The starting design was a helical minibinder of 69 residues, modelled with its first and fourth helices against a Ruminiclostridium protein, the peptidase M15B and M15C DD-carboxypeptidase VanY/endolysin.

The target sequence, possibly a single domain of that protein, was: MPSVKFKYPDEKSVYPKLISAVNALCIAMGKSCTCTSGYRSLEKQKIINAQKLAERKDNYQKPNGAVYNKQGQCIAAEYGKSNHCYCIAMDISDGWFKALTNKEIEKFGLVKPMSYEPWHVQLIEHTGLTLAQKIALKESVLGIKRS

The starting binder sequence was: MIKLLKKAMLAYYRGDKKEEARVMKRIRREVSPELKKEVLQALNYIDKGYPHDAENKVGEIAEKDERLQ

In silico complex, binder last:
């Protein structure tokens, strides 16, 4: 069965309906795909942001964790803003997937919310969630309660 | 108001510029004074092509709207 495969096992904690929607797309296309970025823990986000900060001496970091280049462009997201951190986003690297338009994937309940990130996919129904709703989704997928 | 903001975002995702413009015009006409500043920020994010920031702002507006109920 064509399906999404996770490059990194520790990123498999993704909302099941999102995985099922991507699998349905894979079946319809007769092609498997690779998720290169799924669940992203805060610890992993901090590592990514530190790497971005270190890429150039004139990059800078704000107290909220966001990293900016000299031009003032945000090159790593503020902690808590990425949908990957709430288990509700996947990055899929396959060329055939990146070539698909929102019109072609919407029948699977999928959207690419950022045209400049053709690899990044979410469920349409997750558009505009509150923080409380995102936290609840994360807790459901991870099977944890906050302590 | 949140339904209209989500409708504008979905029109943006589809590239439906006519529907996007029509929904944004309705949003500007119907927004309450209490939400106006935040709603206009969300529309500005859509206009600038920053959908991630727009979605986050819509979530914040939804939380504020619930508190005002």
């Amino acid at each position: 069965m064509p399906s999404v495969k996770f490059k990194y096992p520790d990123e498999k904690s993704v909302y099941p309906k999102l995985i099922s929607a991507v699998n349905a797309l894979c079946i319809a296309m007769g092609k498997s795909c690779t998720c290169t970025s799924g669940y992203r823990s805060l610890e992993k986000q901090k590592i990514i942001n530190a790497q971005k900060l270190a890429e150039r001496k004139d990059n800078y970091q704000k107290p909220n964790g966001a990293v900016y280049n000299k031009q003032g462009q945000c090159i790593a997201a503020e902690y808590g803003k990425s949908n990957h951190c709430y288990c509700i986003a996947m990055d899929i690297s396959d060329g055939w997937f990146k070539a698909l338009t929102n019109k072609e994937i919407e029948k699977f309940g999928l959207v690419k919310p950022m045209s400049y990130e053709p690899w990044h996919v979410q469920l349409i129904e997750h558009t505009g969630l509150t923080l409380a709703q995102k936290i609840a989704l994360k807790e459901s997928v991870l099977g944890i309660k906050r302590s | 108001m949140i339904k209209l903001l989500k409708k504008a975002m979905l029109a943006y995702y589809r590239g439906d510029k006519k529907e996007e413009a029509r929904v944004m015009k309705r949003i500007r006409r119907e927004v309450s004074p209490e939400l106006k500043k935040e709603v206009l920020q969300a529309l500005n994010y859509i206009d600038k092509g920053y959908p991630h920031d727009a979605e986050n702002k819509v979530g914040e507006i939804a939380e504020k709207d619930e508190r005002l109920q």

All structures and effects on binding came from computational prediction and scoring of the interface, and none was measured.

On binder helix 1, K6, M9 and L10 rested against target G128, T127 and I124, respectively. Y13 lay on target V111 and P113 and hydrogen-bonded through its backbone to N102, while R14 formed a salt bridge with target E106. On helix 4, P51 fitted against target P113, M114 and Y116, E55 against T127, and V58 against G128. Binder N56 and E60 both engaged target K81, and E63 reached target T130 and L131. Each variant was made from the best design so far, termed the baseline, and compared with it.

The first variant combined Y50→H, at a loop residue that grazed target Y116, with D53→E, at a helix 4 residue lacking a steady contact. Predicted binding was stronger, and both substitutions were retained. H50 now brushed target G72 and Q73, and E53 brushed Y68 and C74. The longer acidic side chain may have helped to reach this patch, although such light contacts explained little.

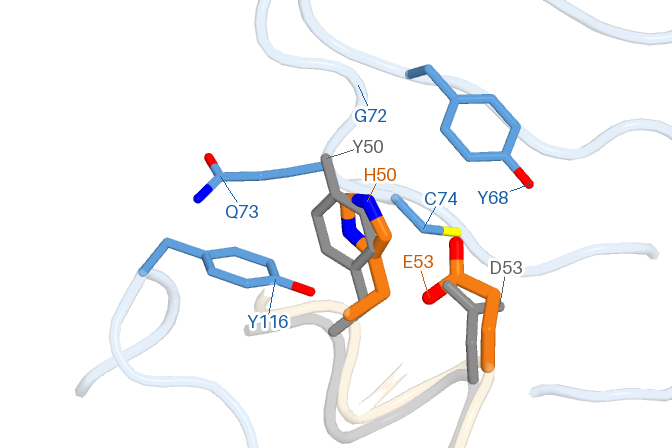
Y50→H and D53→E near target Y68, G72, Q73, C74 and Y116, with old side chains in gray, new ones in orange and target residues in blue. The close-ups each come from a single predicted structure, whose polar contacts are dashed; the description keeps to bonds found in a majority of the models.

L10→R replaced the leucine lying on target I124, and the accompanying N56→Q lengthened a residue that touched target K81 and hydrogen-bonded to K134. The pair was predicted to be strongly deleterious. The binder could not be placed with confidence, perhaps because a charge had entered a hydrophobic contact or because the longer amide no longer fitted.

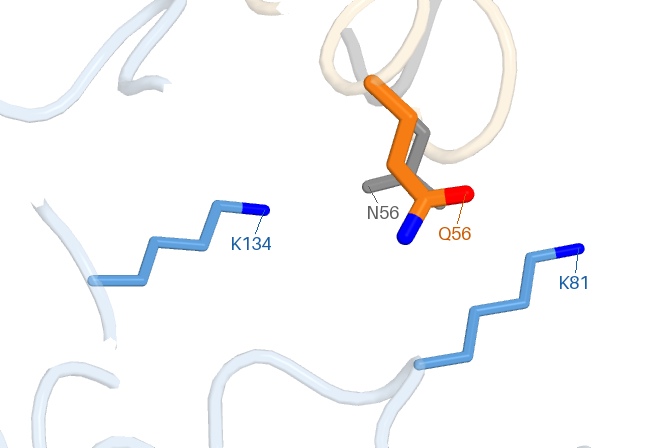
N56→Q beside target K81 and K134.

The single substitution I61→T altered a helix 4 residue with no persistent target contact. It was superior by the score and joined the baseline. T61 likewise stayed off the target, and binder H52 lost its packing against target A77. The contacts did not explain the gain, which may have reflected an adjustment within the binder.

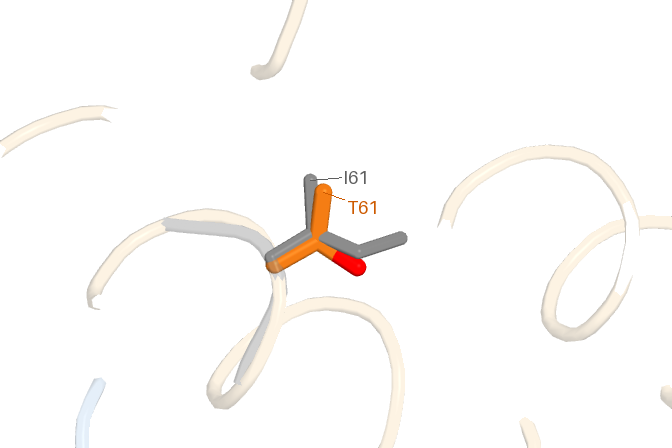
I61→T, with no target residue near enough to be drawn.

Next, A8→L, away from the interface on helix 1, was paired with H52→F on helix 4, where the histidine lightly touched target K81, S82, M114 and Y116. Predicted binding was much weaker. L8 made no steady contact, yet F52 packed against target K81 and M114, and binder E55 gained contact with target G128. Any benefit may have been outweighed by the loss of histidine's polar ring or by the bulk added at position 8.

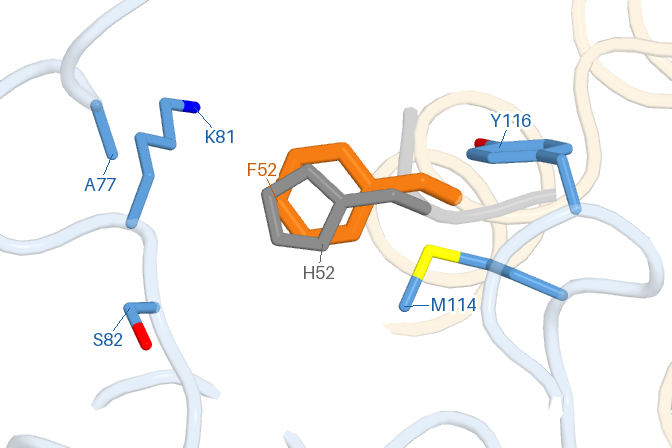
H52→F among target A77, K81, S82, M114 and Y116.

The same lightly engaged histidine was changed by H52→Q, together with R22→K at a helix 2 site clear of the target. This variant was far inferior by the score and yielded no reliable pose. Since the exchange at position 22 was conservative, the loss of histidine seemed the likelier cause.

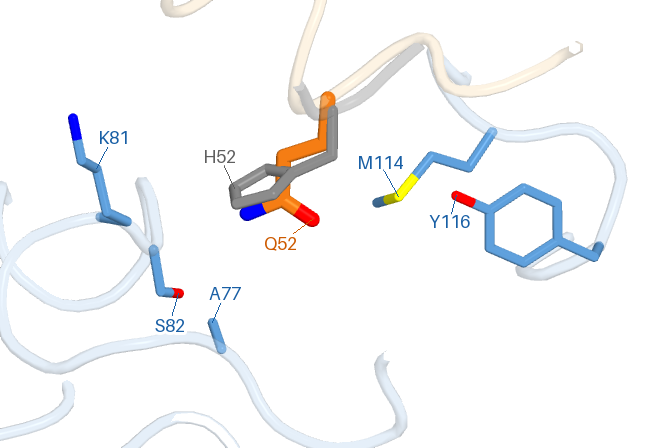
H52→Q with target A77, K81, S82, M114 and Y116.

E55→K and E63→V removed two acids from helix 4. In the baseline, E55 lay on target T127 and hydrogen-bonded to N83 and the G128 backbone, while E63 lay on target T130 and bonded to the L131 backbone. The predicted effect was severely deleterious, and the binder's placement became uncertain. Neither new side chain could accept a hydrogen bond, which offered a plausible reason.

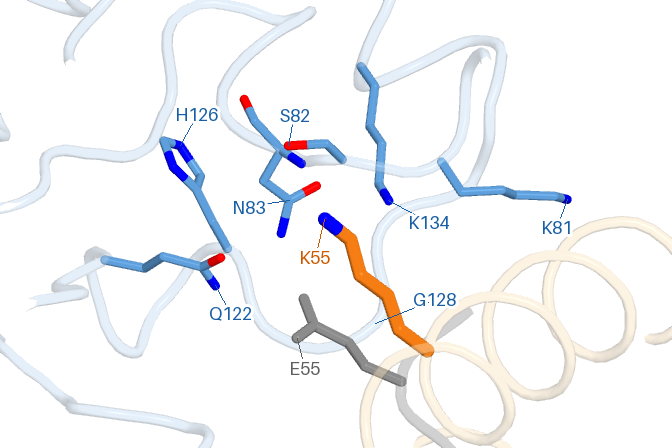
E55→K, laid onto the earlier design's pose, near target K81, N83, H126, G128 and K134.

Y13→F removed the hydroxyl from a ring now touching target V111, P113 and T127, while E55→D shortened the acid that reached target N83 and G128. Predicted binding fell sharply. No dependable complex emerged, so a need for the hydroxyl could not be distinguished from a poor fit of aspartate.

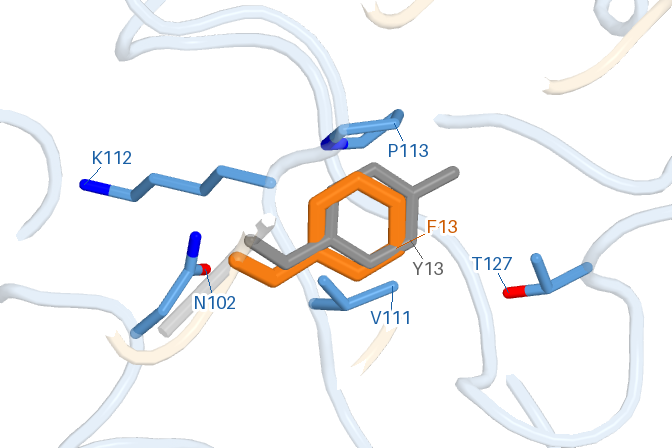
Y13→F beside target N102, V111, K112, P113 and T127.

H52→F, at the site skirting target M114 and Y116, was then combined with E60→N, which replaced the salt-bridge partner of target K81. By the score, the result fell far below the baseline. Its contacts could not be assigned reliably, but removing a charge pair may have compounded the loss of histidine.

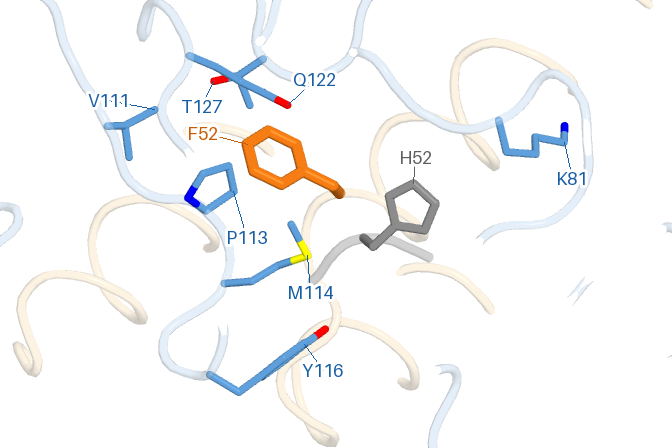
H52→F, superimposed on the earlier design's pose, near target K81, P113, M114 and Y116.

On helix 1, Y13→H reduced the ring resting on target V111, P113 and T127, and R14→E reversed the charge facing target E106. Binding was predicted to be much weaker. The pose shifted, and binder residues 9 and 13 both lost target T127, although H13 kept the other contacts and added a hydrogen bond to the target P113 backbone. E14 lay close to target E106, so repulsion probably contributed.

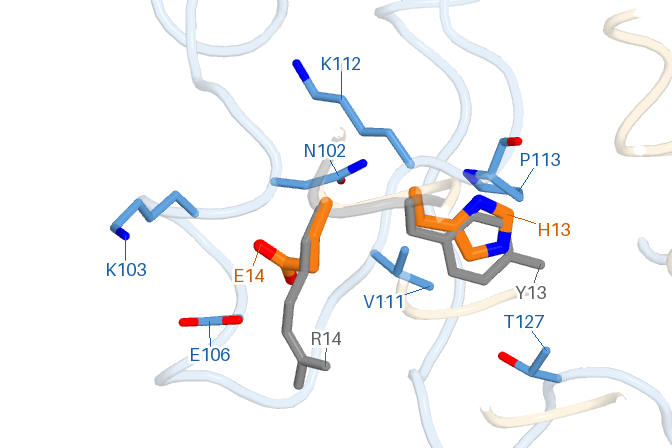
Y13→H and R14→E with target N102, K103, E106, V111, P113 and T127.

Another variant joined H52→Q to A62→K, changing helix 4 residues that had only glancing contacts, around target M114 and with T130, respectively. It was predicted to be highly deleterious, and no trustworthy pose was obtained. This again suggested a preference for histidine, although a long lysine might also have crowded target T130.

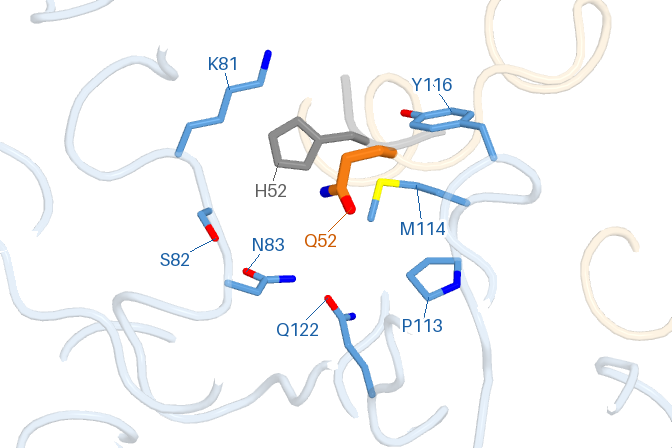
H52→Q near target K81, N83, P113, M114, Y116 and Q122.

E55→N placed a shorter, neutral amide at the site contacting target N83, T127 and G128, and D65→L replaced a helix 4 acid that made no steady contact. Predicted binding strengthened, and both substitutions were carried forward. N55 kept the contact with target T127 and the bond to the G128 backbone, but not the bond to N83, while L65 stayed off the target. An amide may have satisfied this backbone at a lower cost of shedding water than a carboxylate, though L65 could also have contributed.

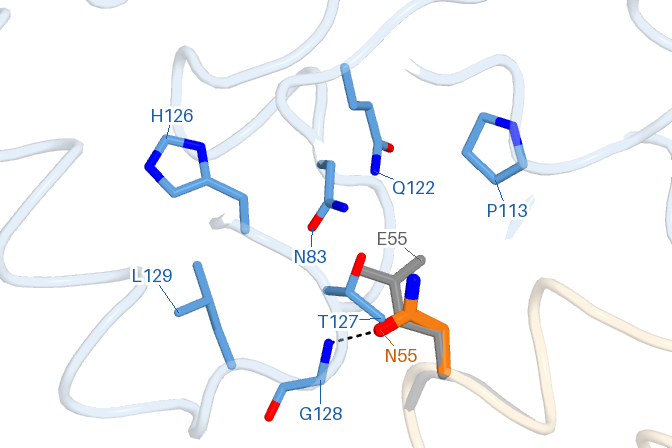
E55→N beside target N83, Q122, H126, T127 and G128.

K3→P, at a helix 1 position without a target partner, was tested with N55→E, which returned glutamate to the site against target T127 and G128. The variant was markedly inferior to the new baseline by the score. E55 touched target T127 without bonding to G128, and binder Y13 lost T127, although binder H50 gained a bond to the target G72 backbone and H52 gained contact with A77. P3 remained off the target, but proline may have added to the penalty by disturbing the start of the helix.

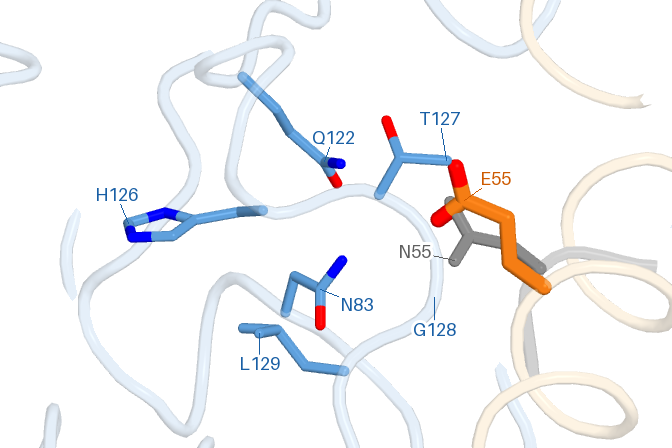
N55→E near target N83, H126, T127, G128 and L129.

N55→E, at the same T127-facing site, was also paired with N56→L, which replaced the amide bonded to target K134. Weaker binding was predicted. E55 and L56 still touched target T127 and K81, respectively, but the hydrogen bonds at both positions were gone, and target K81 lost its contacts with binder H52 and E60. Erosion of this polar network was a likely cause.

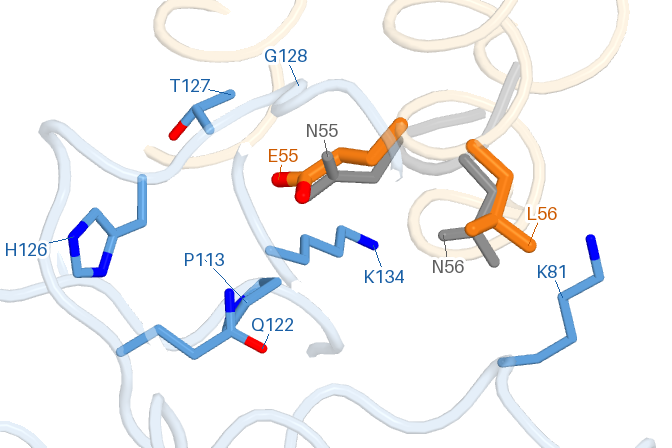
N55→E and N56→L with target K81, T127, G128 and K134.

K25→R, a conservative exchange outside the interface on helix 2, accompanied N55→E at the residue bonded to target G128. The combination was predicted to be deleterious. R25 found no target partner, and E55 retained only its packing on target T127, making position 55 the more probable source of the decline.

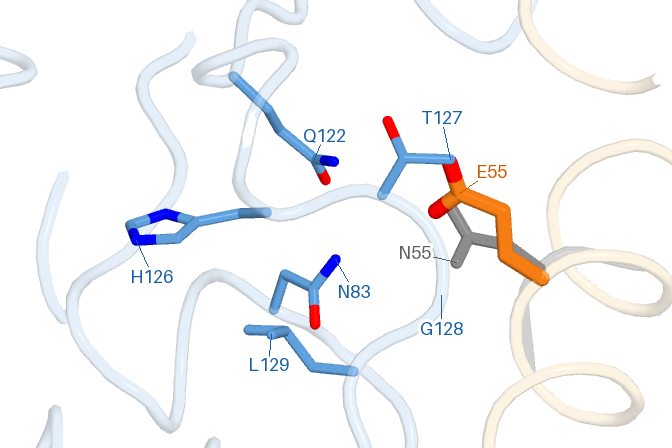
N55→E beside target Q122, H126, T127 and G128.

K48→N, at a non-contacting position on helix 3, was likewise combined with N55→E opposite target T127 and G128. This variant was inferior by the score. N48 stayed clear of the target, and here E55 preserved both the packing and the backbone bond. Loss of that bond therefore could not explain every result with glutamate, whose charge or length may itself have been unfavorable.

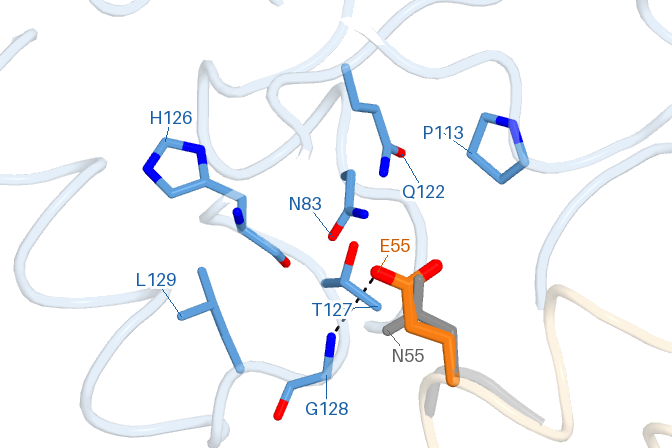
N55→E with target N83, P113, H126, T127 and G128.

K6→H and R14→Y replaced two basic residues of helix 1, the first lying on target G128 and the second paired with target E106. Predicted binding was greatly weakened. H6 touched target T127 and bonded to its backbone, and Y14 lay against target N102, K103 and E106. These contacts may not have compensated for the missing salt bridge, in keeping with the earlier charge reversal.

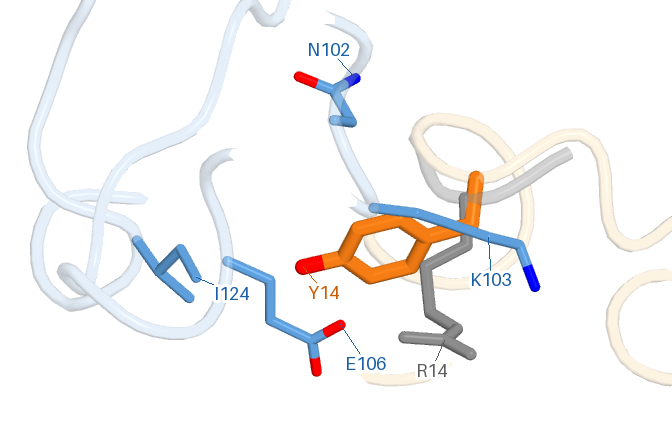
R14→Y near target N102, K103, E106 and I124.

Y13→H, at the ring covering target V111, P113 and T127, was combined with H52→N, at a histidine that in this baseline packed against target K81 and M114. The prediction was strongly unfavorable. H13 again gained a bond to the target P113 backbone while losing T127, and N52 retained only target M114. Both smaller side chains apparently covered less of the surface.

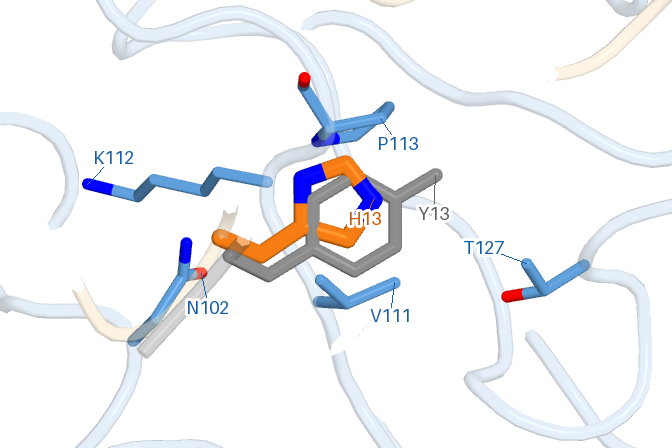
Y13→H beside target N102, V111, K112, P113 and T127.

E53→K and E66→N changed peripheral acids of helix 4, the former grazing target Y68 and C74 and the latter T130. This pair was far inferior by the score. Neither new residue held a steady contact, and binder E60 lost its salt bridge with target K81. A less negative helix may have been a poorer partner for that lysine.

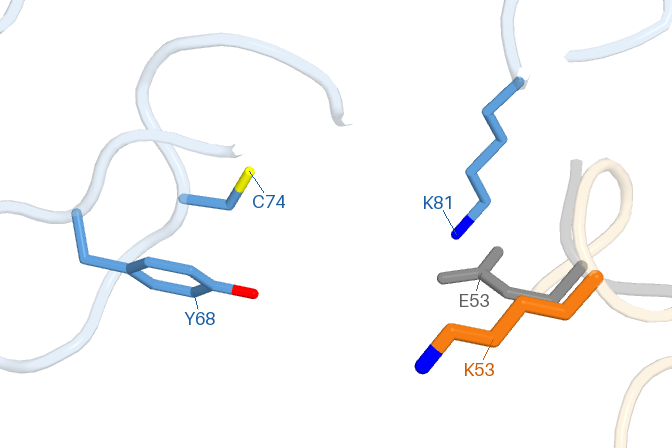
E53→K with target Y68, C74 and K81.

The best design overall thus carried Y50→H, D53→E, E55→N, I61→T and D65→L. Its interface was modelled with confidence, and its predicted binding was far stronger than that of the starting design.

Its sequence was: MIKLLKKAMLAYYRGDKKEEARVMKRIRREVSPELKKEVLQALNYIDKGHPHEANNKVGETAEKLERLQ

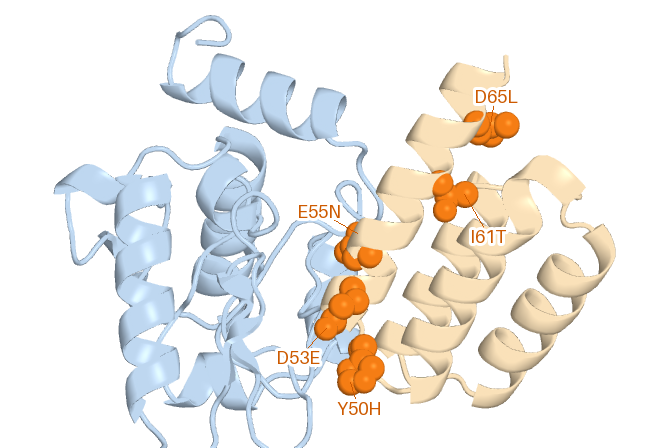
The whole final complex, with the target in pale blue, the binder in pale orange and side chains that differ from the start as orange spheres.

Because most substitutions were made in pairs, preferences at single positions remained inferences. On binder helix 1, the predictions favored tyrosine at 13 over target V111, P113 and T127, a positive residue at 14 opposite target E106, and a hydrophobic residue at 10 against target I124. On helix 4, they favored histidine at 52, a short neutral amide at 55 for the target G128 backbone, asparagine at 56 for target K134, and glutamates at 53, 60 and 63, with E60 pairing with target K81. Binder M9, P51 and V58 supplied nonpolar packing but were never varied, while T61 and L65 were carried without steady target contact. The predictions argued against replacing binder Y13 or H52, placing a charge at 55, making helix 4 more positive near target K81, or trading either salt bridge for additional packing.